User: A phenylalanine on a loop of the cyanobacterial XisI protein marks the site for a 71-residue minibinder.

The target is: MDNLDNIRKIIIESLTYYANLRYATGEVNRVLIIDQDSDNYLILLEGWENRERVHGCLVHLQIIDNKIWIQRDGIEEGITTDLLAAGIPKNQILLAFNPEHIRPYTEFAVQ

The starting binder is: GKGILYMLQATRKSDFKVLQYGLIIDDDGEEVPVDFDNDDMTLDSYLKVKKEYKKDKDYDVMIKKQKVKLD

Folding the sequences together gives this model.
Amino acid sequence: MDNLDNIRKIIIESLTYYANLRYATGEVNRVLIIDQDSDNYLILLEGWENRERVHGCLVHLQIIDNKIWIQRDGIEEGITTDLLAAGIPKNQILLAFNPEHIRPYTEFAVQ
Amino acid sequence: GKGILYMLQATRKSDFKVLQYGLIIDDDGEEVPVDFDNDDMTLDSYLKVKKEYKKDKDYDVMIKKQKVKLD
């Protein structure tokens, strides 16, 4: 099995888990978006909470140059926990939401 | 050494301008500033900024705590 195919499987399984988590109030949906053609993987939140519009990106992962670029990580404990537990090494994960000068501190990929 | 990076990113919904606030607390409890959109940030000032942005409807806010290694 190609390493990229394994990475895609891990991403899809991890995001599917979070997309299926039931929240306490039922008018906000988690919409799983999987686009393997561009290697973009997202969870969107959409709905209403106490008459306020909820719409936004919870998680956005990309595969770029055989690395997982984390563009947004709204998971409290971090989507990196799930990726590391699935066996993806730190040097294949880039925290793209961090500015370039911060990335070396985290021990994830810098480029 | 080791530390925790506290970081908040506030993206303004109208034009997607991103502001970044944060600091590092090392394992001795010392506040270590980082080069973000804030001047010398303390934990107290970070918590005030976090509270203000979390309730601001004009911003999309992402909050992270990240383990870091300091040389």
């Amino acid at each position: 099995m190609d390493n990229l195919d394994n990475i895609r499987k891990i991403i899809i399984e991890s995001l599917t888990y979070y997309a299926n988590l039931r929240y306490a109030t039922g008018e906000v949906n988690r919409v799983l978006i999987i686009d393997q053609d561009s290697d973009n993987y997202l969870i969107l939140l959409e709905g209403w909470e106490n008459r306020e519009r909820v719409h936004g990106c919870l998680v956005h992962l990309q595969i770029i140059d055989n690395k997982i670029w984390i563009q947004r990580d709204g998971i409290e404990e971090g989507i990196t926990t799930d990726l590391l537990a699935a066996g993806i090494p730190k040097n294949q994960i880039l925290l793209a939401f961090n500015p370039e000068h911060i990335r070396p501190y985290t021990e994830f990929a810098v480029q | 050494g080791k530390g925790i990076l506290y970081m908040l990113q506030a993206t303004r919904k109208s034009d997607f301008k991103v502001l970044q606030y944060g600091l590092i607390i090392d394992d001795d409890g010392e506040e270590v500033p980082v080069d973000f959109d804030n001047d010398d940030m303390t934990l107290d000032s970070y918590l005030k900024v976090k509270k203000e942005y979390k309730k601001d409807k004009d911003y999309d806010v992402m909050i992270k705590k990240q383990k870091v290694k300091l040389d």

How do they meet?

Expert: All structures and outcomes here are computed, with nothing measured in a lab. That phenylalanine is target Phe97, met by Met7 and Gln9 from the binder's first strand and Met62 and Lys64 from its third. The third strand runs from target Arg72 and Asp73 to Tyr105, while a binder loop lies against target His101 and Ile102. This design is the baseline until a candidate improves on it.

User: What does Lys64Tyr do in the binder's third strand?

Expert: It is predicted to weaken binding greatly. Lys64 forms a salt bridge with target Asp73, hydrogen bonds to the backbone of Asp73 and Ile75, and rests against Phe97. With tyrosine, the binder cannot be placed reliably. A bulky neutral ring probably cannot stand in for the charged amine.

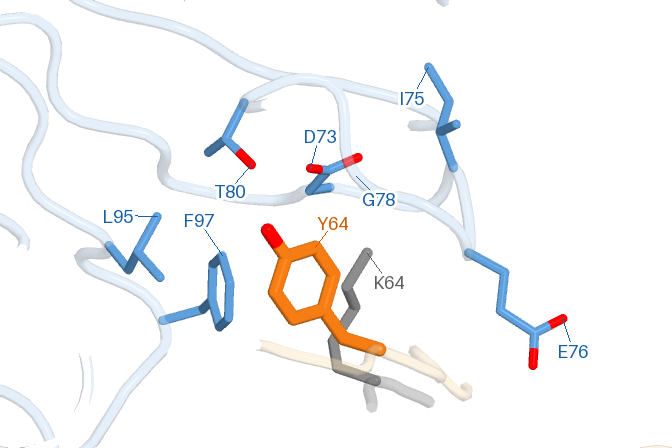
Lys64Tyr is shown with the old side chain gray, the new one orange and target residues blue, including Asp73, Ile75 and Phe97. Throughout, dashed lines are the polar contacts of just the one model drawn; the description keeps to bonds found in a majority of the models.

User: How about Lys57Leu, in a binder loop?

Expert: Predicted binding stays about level. Lys57 has no consistent partner in this baseline, and leucine only grazes target Glu52, so little seems to be lost or gained. Lysine stays.

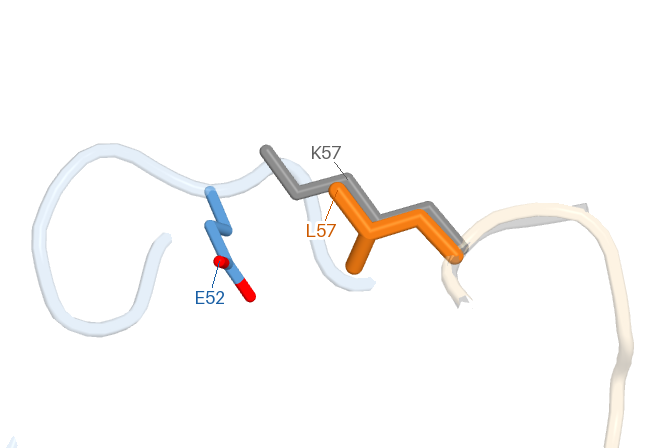
Lys57Leu is shown near target Glu52.

User: What about Met7Phe in the first strand, with Asp27Glu in a loop?

Expert: This candidate is predicted to bind better and becomes the baseline. Like methionine, Phe7 lies against target Phe97, and two aromatic rings may fit together more snugly. Binder position 27 stays off the interface, which makes Phe7 the likelier cause, though neither edit is tried alone. The gain comes despite binder Gln9 losing its hydrogen bond to the Phe97 backbone.

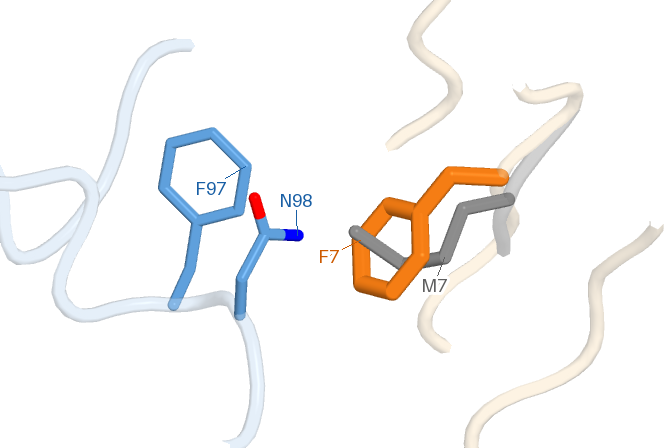
Met7Phe is shown with target Phe97 and Asn98.

User: And Val61Leu, in the third strand?

Expert: The prediction hardly moves, so valine stays. In this baseline Val61 only brushes target Arg72, whereas Leu61 hydrogen bonds to it through its own backbone. That bond needs no leucine side chain, and valine makes it in the starting design.

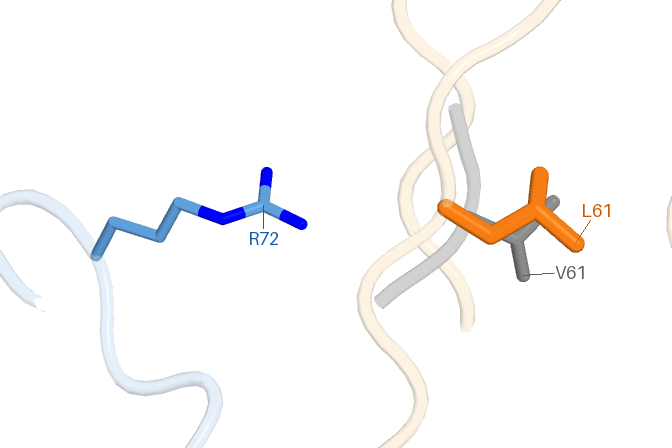
Val61Leu appears beside target Arg72.

User: How does Gln20Asn fare in the second strand?

Expert: It comes out ahead in the prediction and joins the baseline. Gln20 hydrogen bonds to the backbone of target Phe97 and leans on Pro99, while the shorter asparagine just reaches Pro99. However, binder Gln9 regains its bond to the Phe97 backbone, and Phe7 now meets target Pro99 too. Shortening one side chain may give its neighbors room to settle.

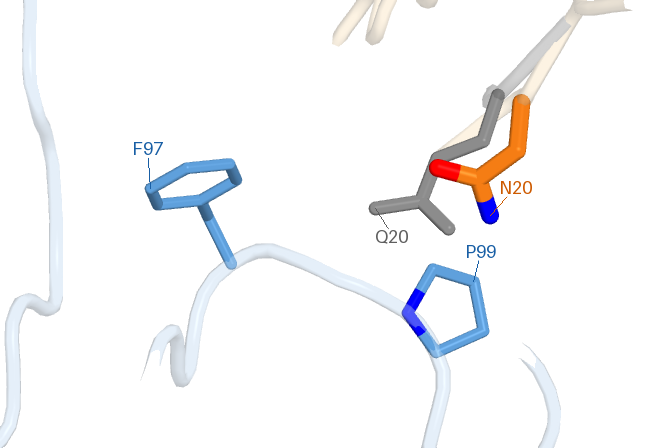
Gln20Asn is shown with target Phe97 and Pro99.

User: What happens with Asp35Phe, in a loop?

Expert: Binding is predicted to be about the same, and the edit is set aside. Either residue hydrogen bonds to target His101 through the binder's backbone, which may explain why trading a charge for a ring matters so little.

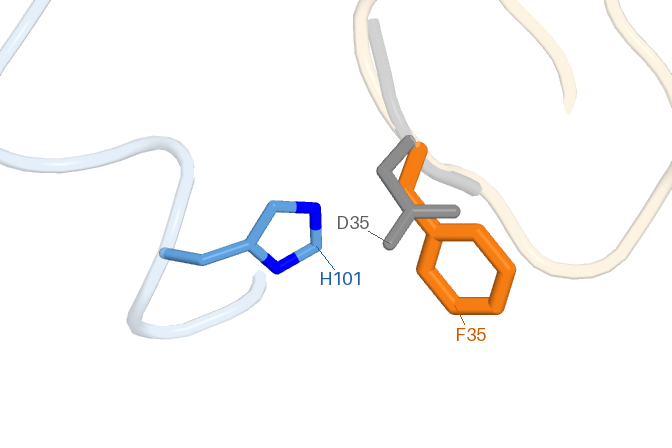
Asp35Phe appears next to target His101.

User: And Lys69Arg, in the third strand?

Expert: It ties with the baseline in the prediction. Both residues pair backbone to backbone with target Tyr105 and lie along Glu107. Arginine adds a salt bridge to Glu107 without evident benefit, perhaps because water competes for those charges. Lys69 remains.

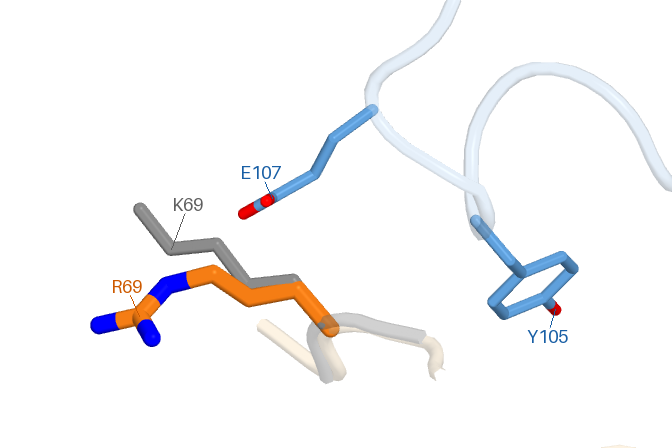
Lys69Arg is shown with target Tyr105 and Glu107.

User: What if Phe7Asp is combined with Lys67Arg and Val68Arg in the third strand?

Expert: That is predicted to diminish binding sharply. In the baseline, Phe7 covers target Phe97 and Pro99, Val68 rests on target Tyr105, and Lys67 skims Tyr105 and Thr106. The candidate has no dependable bound arrangement. Putting charges at two nonpolar contacts is a plausible cause, but the edits cannot be separated.

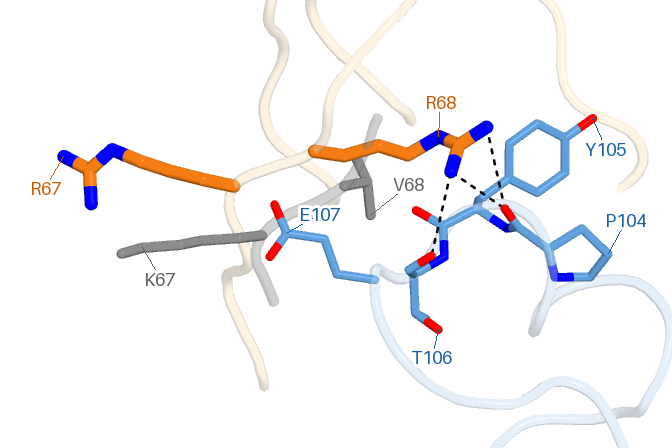
Val68Arg and Lys67Arg are shown with target Pro104, Tyr105, Thr106 and Glu107.

User: What does Phe7Val do by itself?

Expert: It is predicted to bind far worse. Valine gives up the ring's contacts with target Phe97 and Pro99 and merely grazes Asn98. A new contact between binder Leu5 and target Ile102 does not compensate. Being nonpolar seems insufficient here without the reach of methionine or phenylalanine.

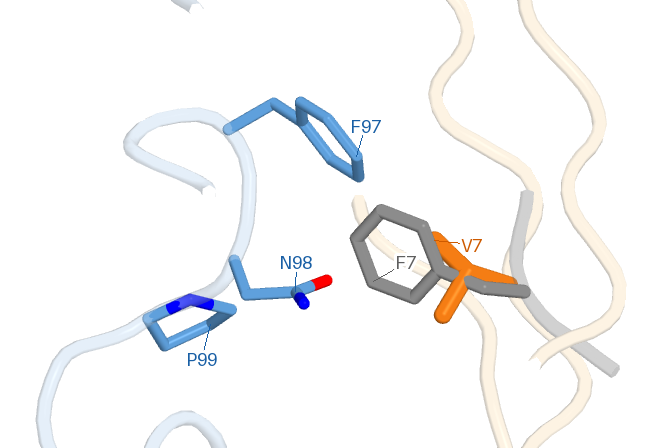
Phe7Val appears with target Phe97, Asn98 and Pro99.

User: How about Lys64Gln?

Expert: This candidate falls behind in the prediction. Glutamine keeps the hydrogen bonds to the backbone of target Asp73 and Ile75 and the contact with Phe97, and binder Val68 picks up target Thr106. But the salt bridge to Asp73 becomes an ordinary hydrogen bond, suggesting that lysine's charge contributes. The retained bonds may explain why glutamine costs less than tyrosine.

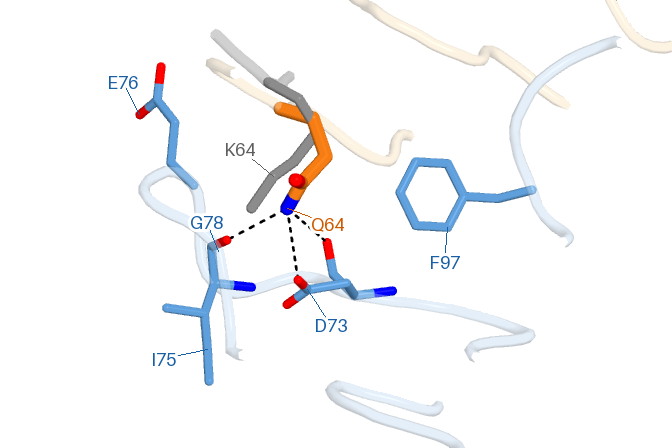
Lys64Gln is shown with target Asp73, Ile75 and Phe97.

User: And Phe7Asp together with Lys64Arg?

Expert: The pair is predicted to weaken binding severely, leaving no trustworthy placement. Aspartate removes the ring that meets target Phe97 and Pro99. Arginine keeps the positive charge, but its broad tip may not fit where lysine meets target Asp73 and Ile75. Since Phe7Asp could account for the whole loss, arginine's own effect is unknown.

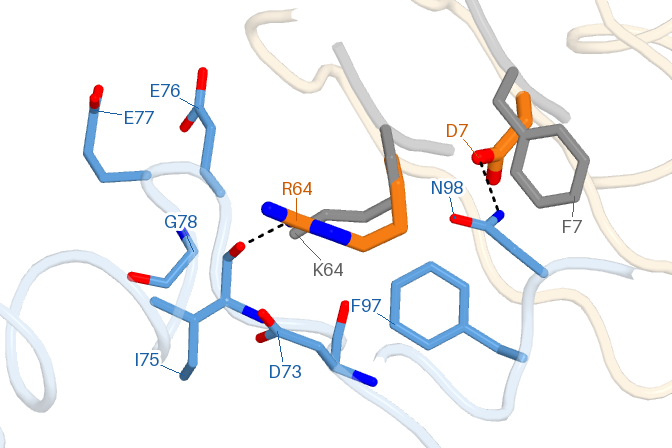
Lys64Arg and Phe7Asp appear with target Asp73, Ile75, Phe97 and Asn98.

User: What comes of Asp35Tyr, Met62Trp and Lys64Met?

Expert: They come out far behind in the prediction, and the new contacts are too uncertain to describe. Methionine cannot make Lys64's salt bridge or side-chain hydrogen bonds. Tryptophan may crowd the space Met62 fills against target Arg72, Asp73 and Phe97. Binder position 35, which bonds to target His101 by its backbone and tolerates phenylalanine, is a less likely culprit, though no edit is isolated.

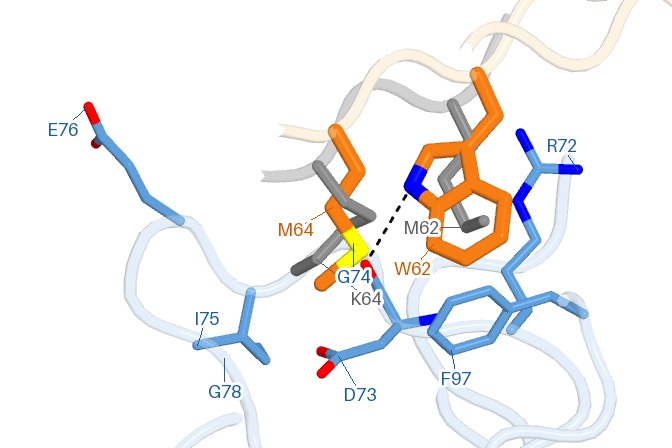
Met62Trp and Lys64Met are shown with target Arg72, Asp73, Ile75 and Phe97.

User: What about Tyr21Leu in the second strand, with the loop edits Asp35Phe and Met41Ile?

Expert: Together they are predicted to boost binding, and all three enter the baseline. The contacts do not explain why. Binder positions 21 and 41 have no lasting hold on the target before or after, and position 35 keeps its backbone bond to target His101. Asp35Phe alone makes no clear difference, so the other edits or the combination may act through the binder's own fold.

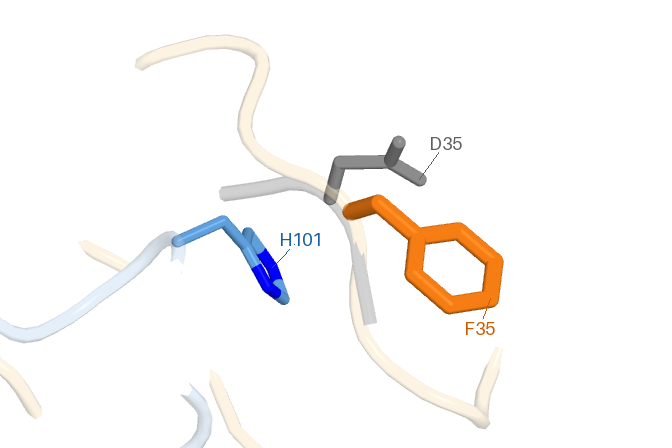
Asp35Phe is shown beside target His101.

User: How does Leu8Val do in the first strand?

Expert: It is predicted to bind worse, although neither residue engages the target. Position 8 lies between binder Phe7 and Gln9, and strand side chains alternate faces, so leucine may support that pair from behind. The contacts themselves offer no explanation.

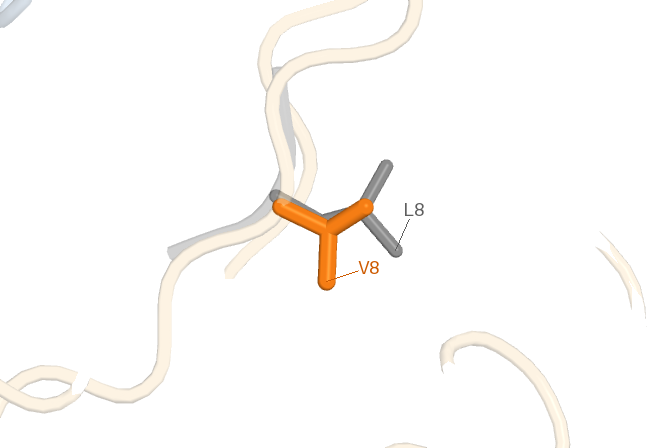
Leu8Val is shown with no target residue near enough to draw.

User: And Gln9Val, Phe35Arg and Val68Leu together?

Expert: They are predicted to diminish binding greatly. Val9 cannot make glutamine's hydrogen bond to the backbone of target Phe97. Arg35 keeps the backbone bond to target His101, and Leu68 reaches target Thr106 as well as Tyr105. Elsewhere, binder Phe7 gains target Asn98 and Gln66 gains Phe97, but binder Asn20 loses target Pro99, and Ile24 and Val34 lose Tyr105. The missing hydrogen bond may matter, but so may this wider shift.

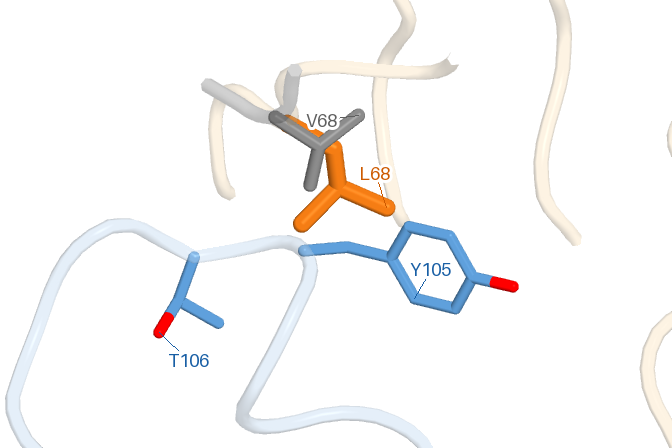
Val68Leu appears with target Tyr105 and Thr106.

User: What about the loop edits Phe35Glu and Asp39Glu, with Leu47Lys in the helix?

Expert: Predicted binding is essentially unchanged, so the baseline stands. Glu35 preserves the backbone bond to target His101, again suggesting a tolerant position. Binder positions 39 and 47 stay out of the interface with either set of residues.

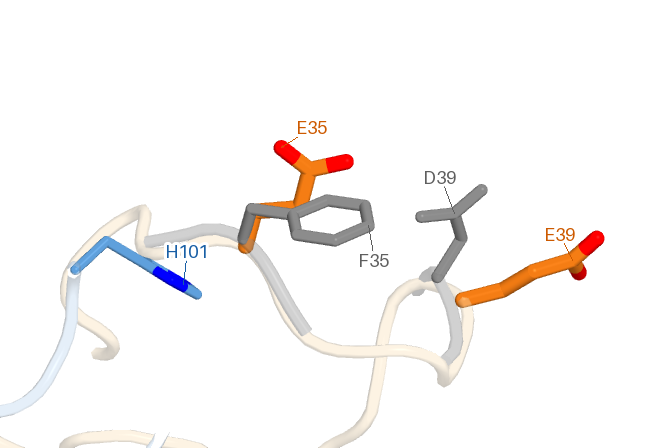
Phe35Glu and Asp39Glu are shown with target His101.

User: How do Gln9Trp, Asn20Ile and Lys67His fare?

Expert: This candidate is predicted to bind much worse. Trp9 lies against target Phe97 but lacks glutamine's bond to its backbone. Ile20 loses touch with target Pro99, and binder Ile24 comes away from target Tyr105. His67, like lysine, only skims Tyr105 and Thr106. The edits at 9 and 20 look more responsible, though their shares are unknown.

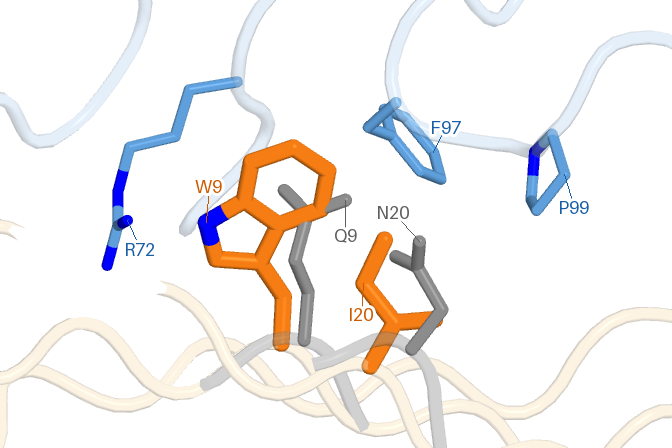
Gln9Trp and Asn20Ile appear with target Arg72, Phe97 and Pro99.

User: What does Lys55Ser do in the helix?

Expert: It neither strengthens nor weakens predicted binding appreciably. Neither side chain has a regular partner on the target, which fits the lack of change. Lysine stays.

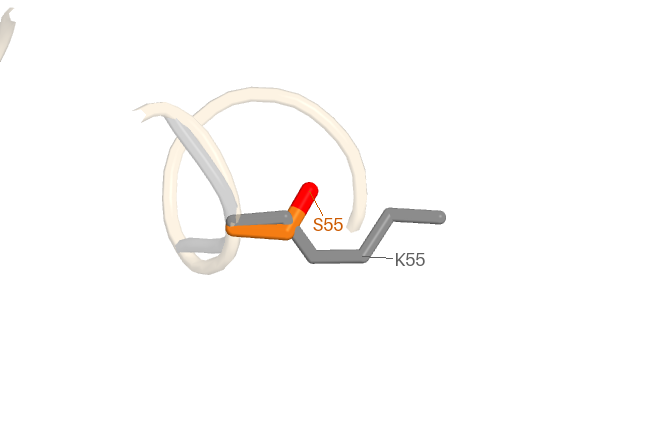
Lys55Ser is shown with no target residue in drawing range.

User: And Gln66Val, in the third strand?

Expert: It comes out far behind in the prediction. Gln66 hydrogen bonds to target Asn98, whereas valine nestles against target Leu95 and Thr106. The new nonpolar contact apparently cannot repay the loss of that polar bond.

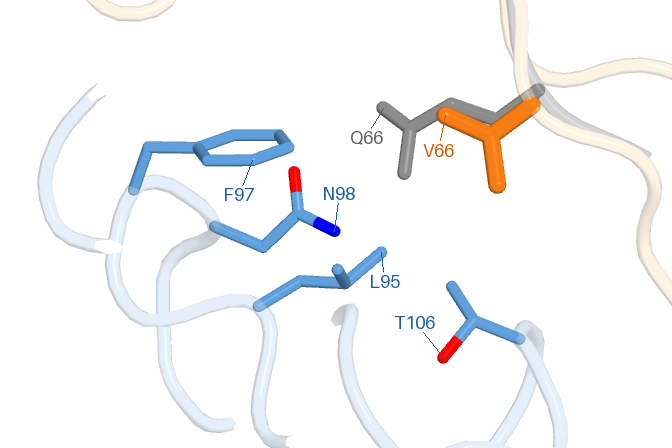
Gln66Val is shown with target Leu95, Phe97, Asn98 and Thr106.

User: Which design is best overall?

Expert: The baseline carrying Met7Phe, Gln20Asn, Tyr21Leu, Asp27Glu, Asp35Phe and Met41Ile is predicted to bind far better than the start, with a confidently modelled interface.

Its sequence is: GKGILYFLQATRKSDFKVLNLGLIIDEDGEEVPVFFDNDDITLDSYLKVKKEYKKDKDYDVMIKKQKVKLD

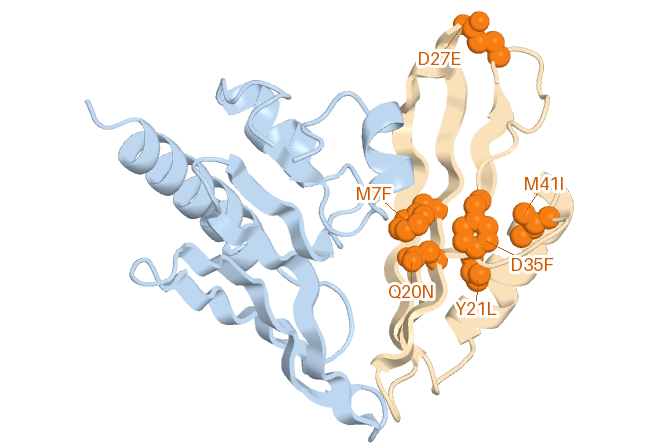
The whole complex shows the target in pale blue and the binder in pale orange, with side chains that differ from the start as orange spheres.

User: So what does this target want from a binder?

Expert: The predictions favor nonpolar cover for target Phe97, surrounded by specific polar bonds. On the binder, that means a large nonpolar residue at 7, with phenylalanine the best of those tried, lysine at 64 for target Asp73 and the nearby backbone, and glutamine at 66 for target Asn98. Asparagine is preferred to glutamine at 20, beside target Pro99, and leucine to valine at 8. Binder Gln9 and Met62 at Phe97, and Val68 at target Tyr105, also look worth keeping, though that evidence comes from combined edits.

Binder positions 35, 61 and 69 hydrogen bond through their backbones and appear to allow some choice of side chain. The predictions argue against shrinking or charging position 7, removing the charge at 64, or trading the hydrogen bonds at 66 and probably 9 for nonpolar contact.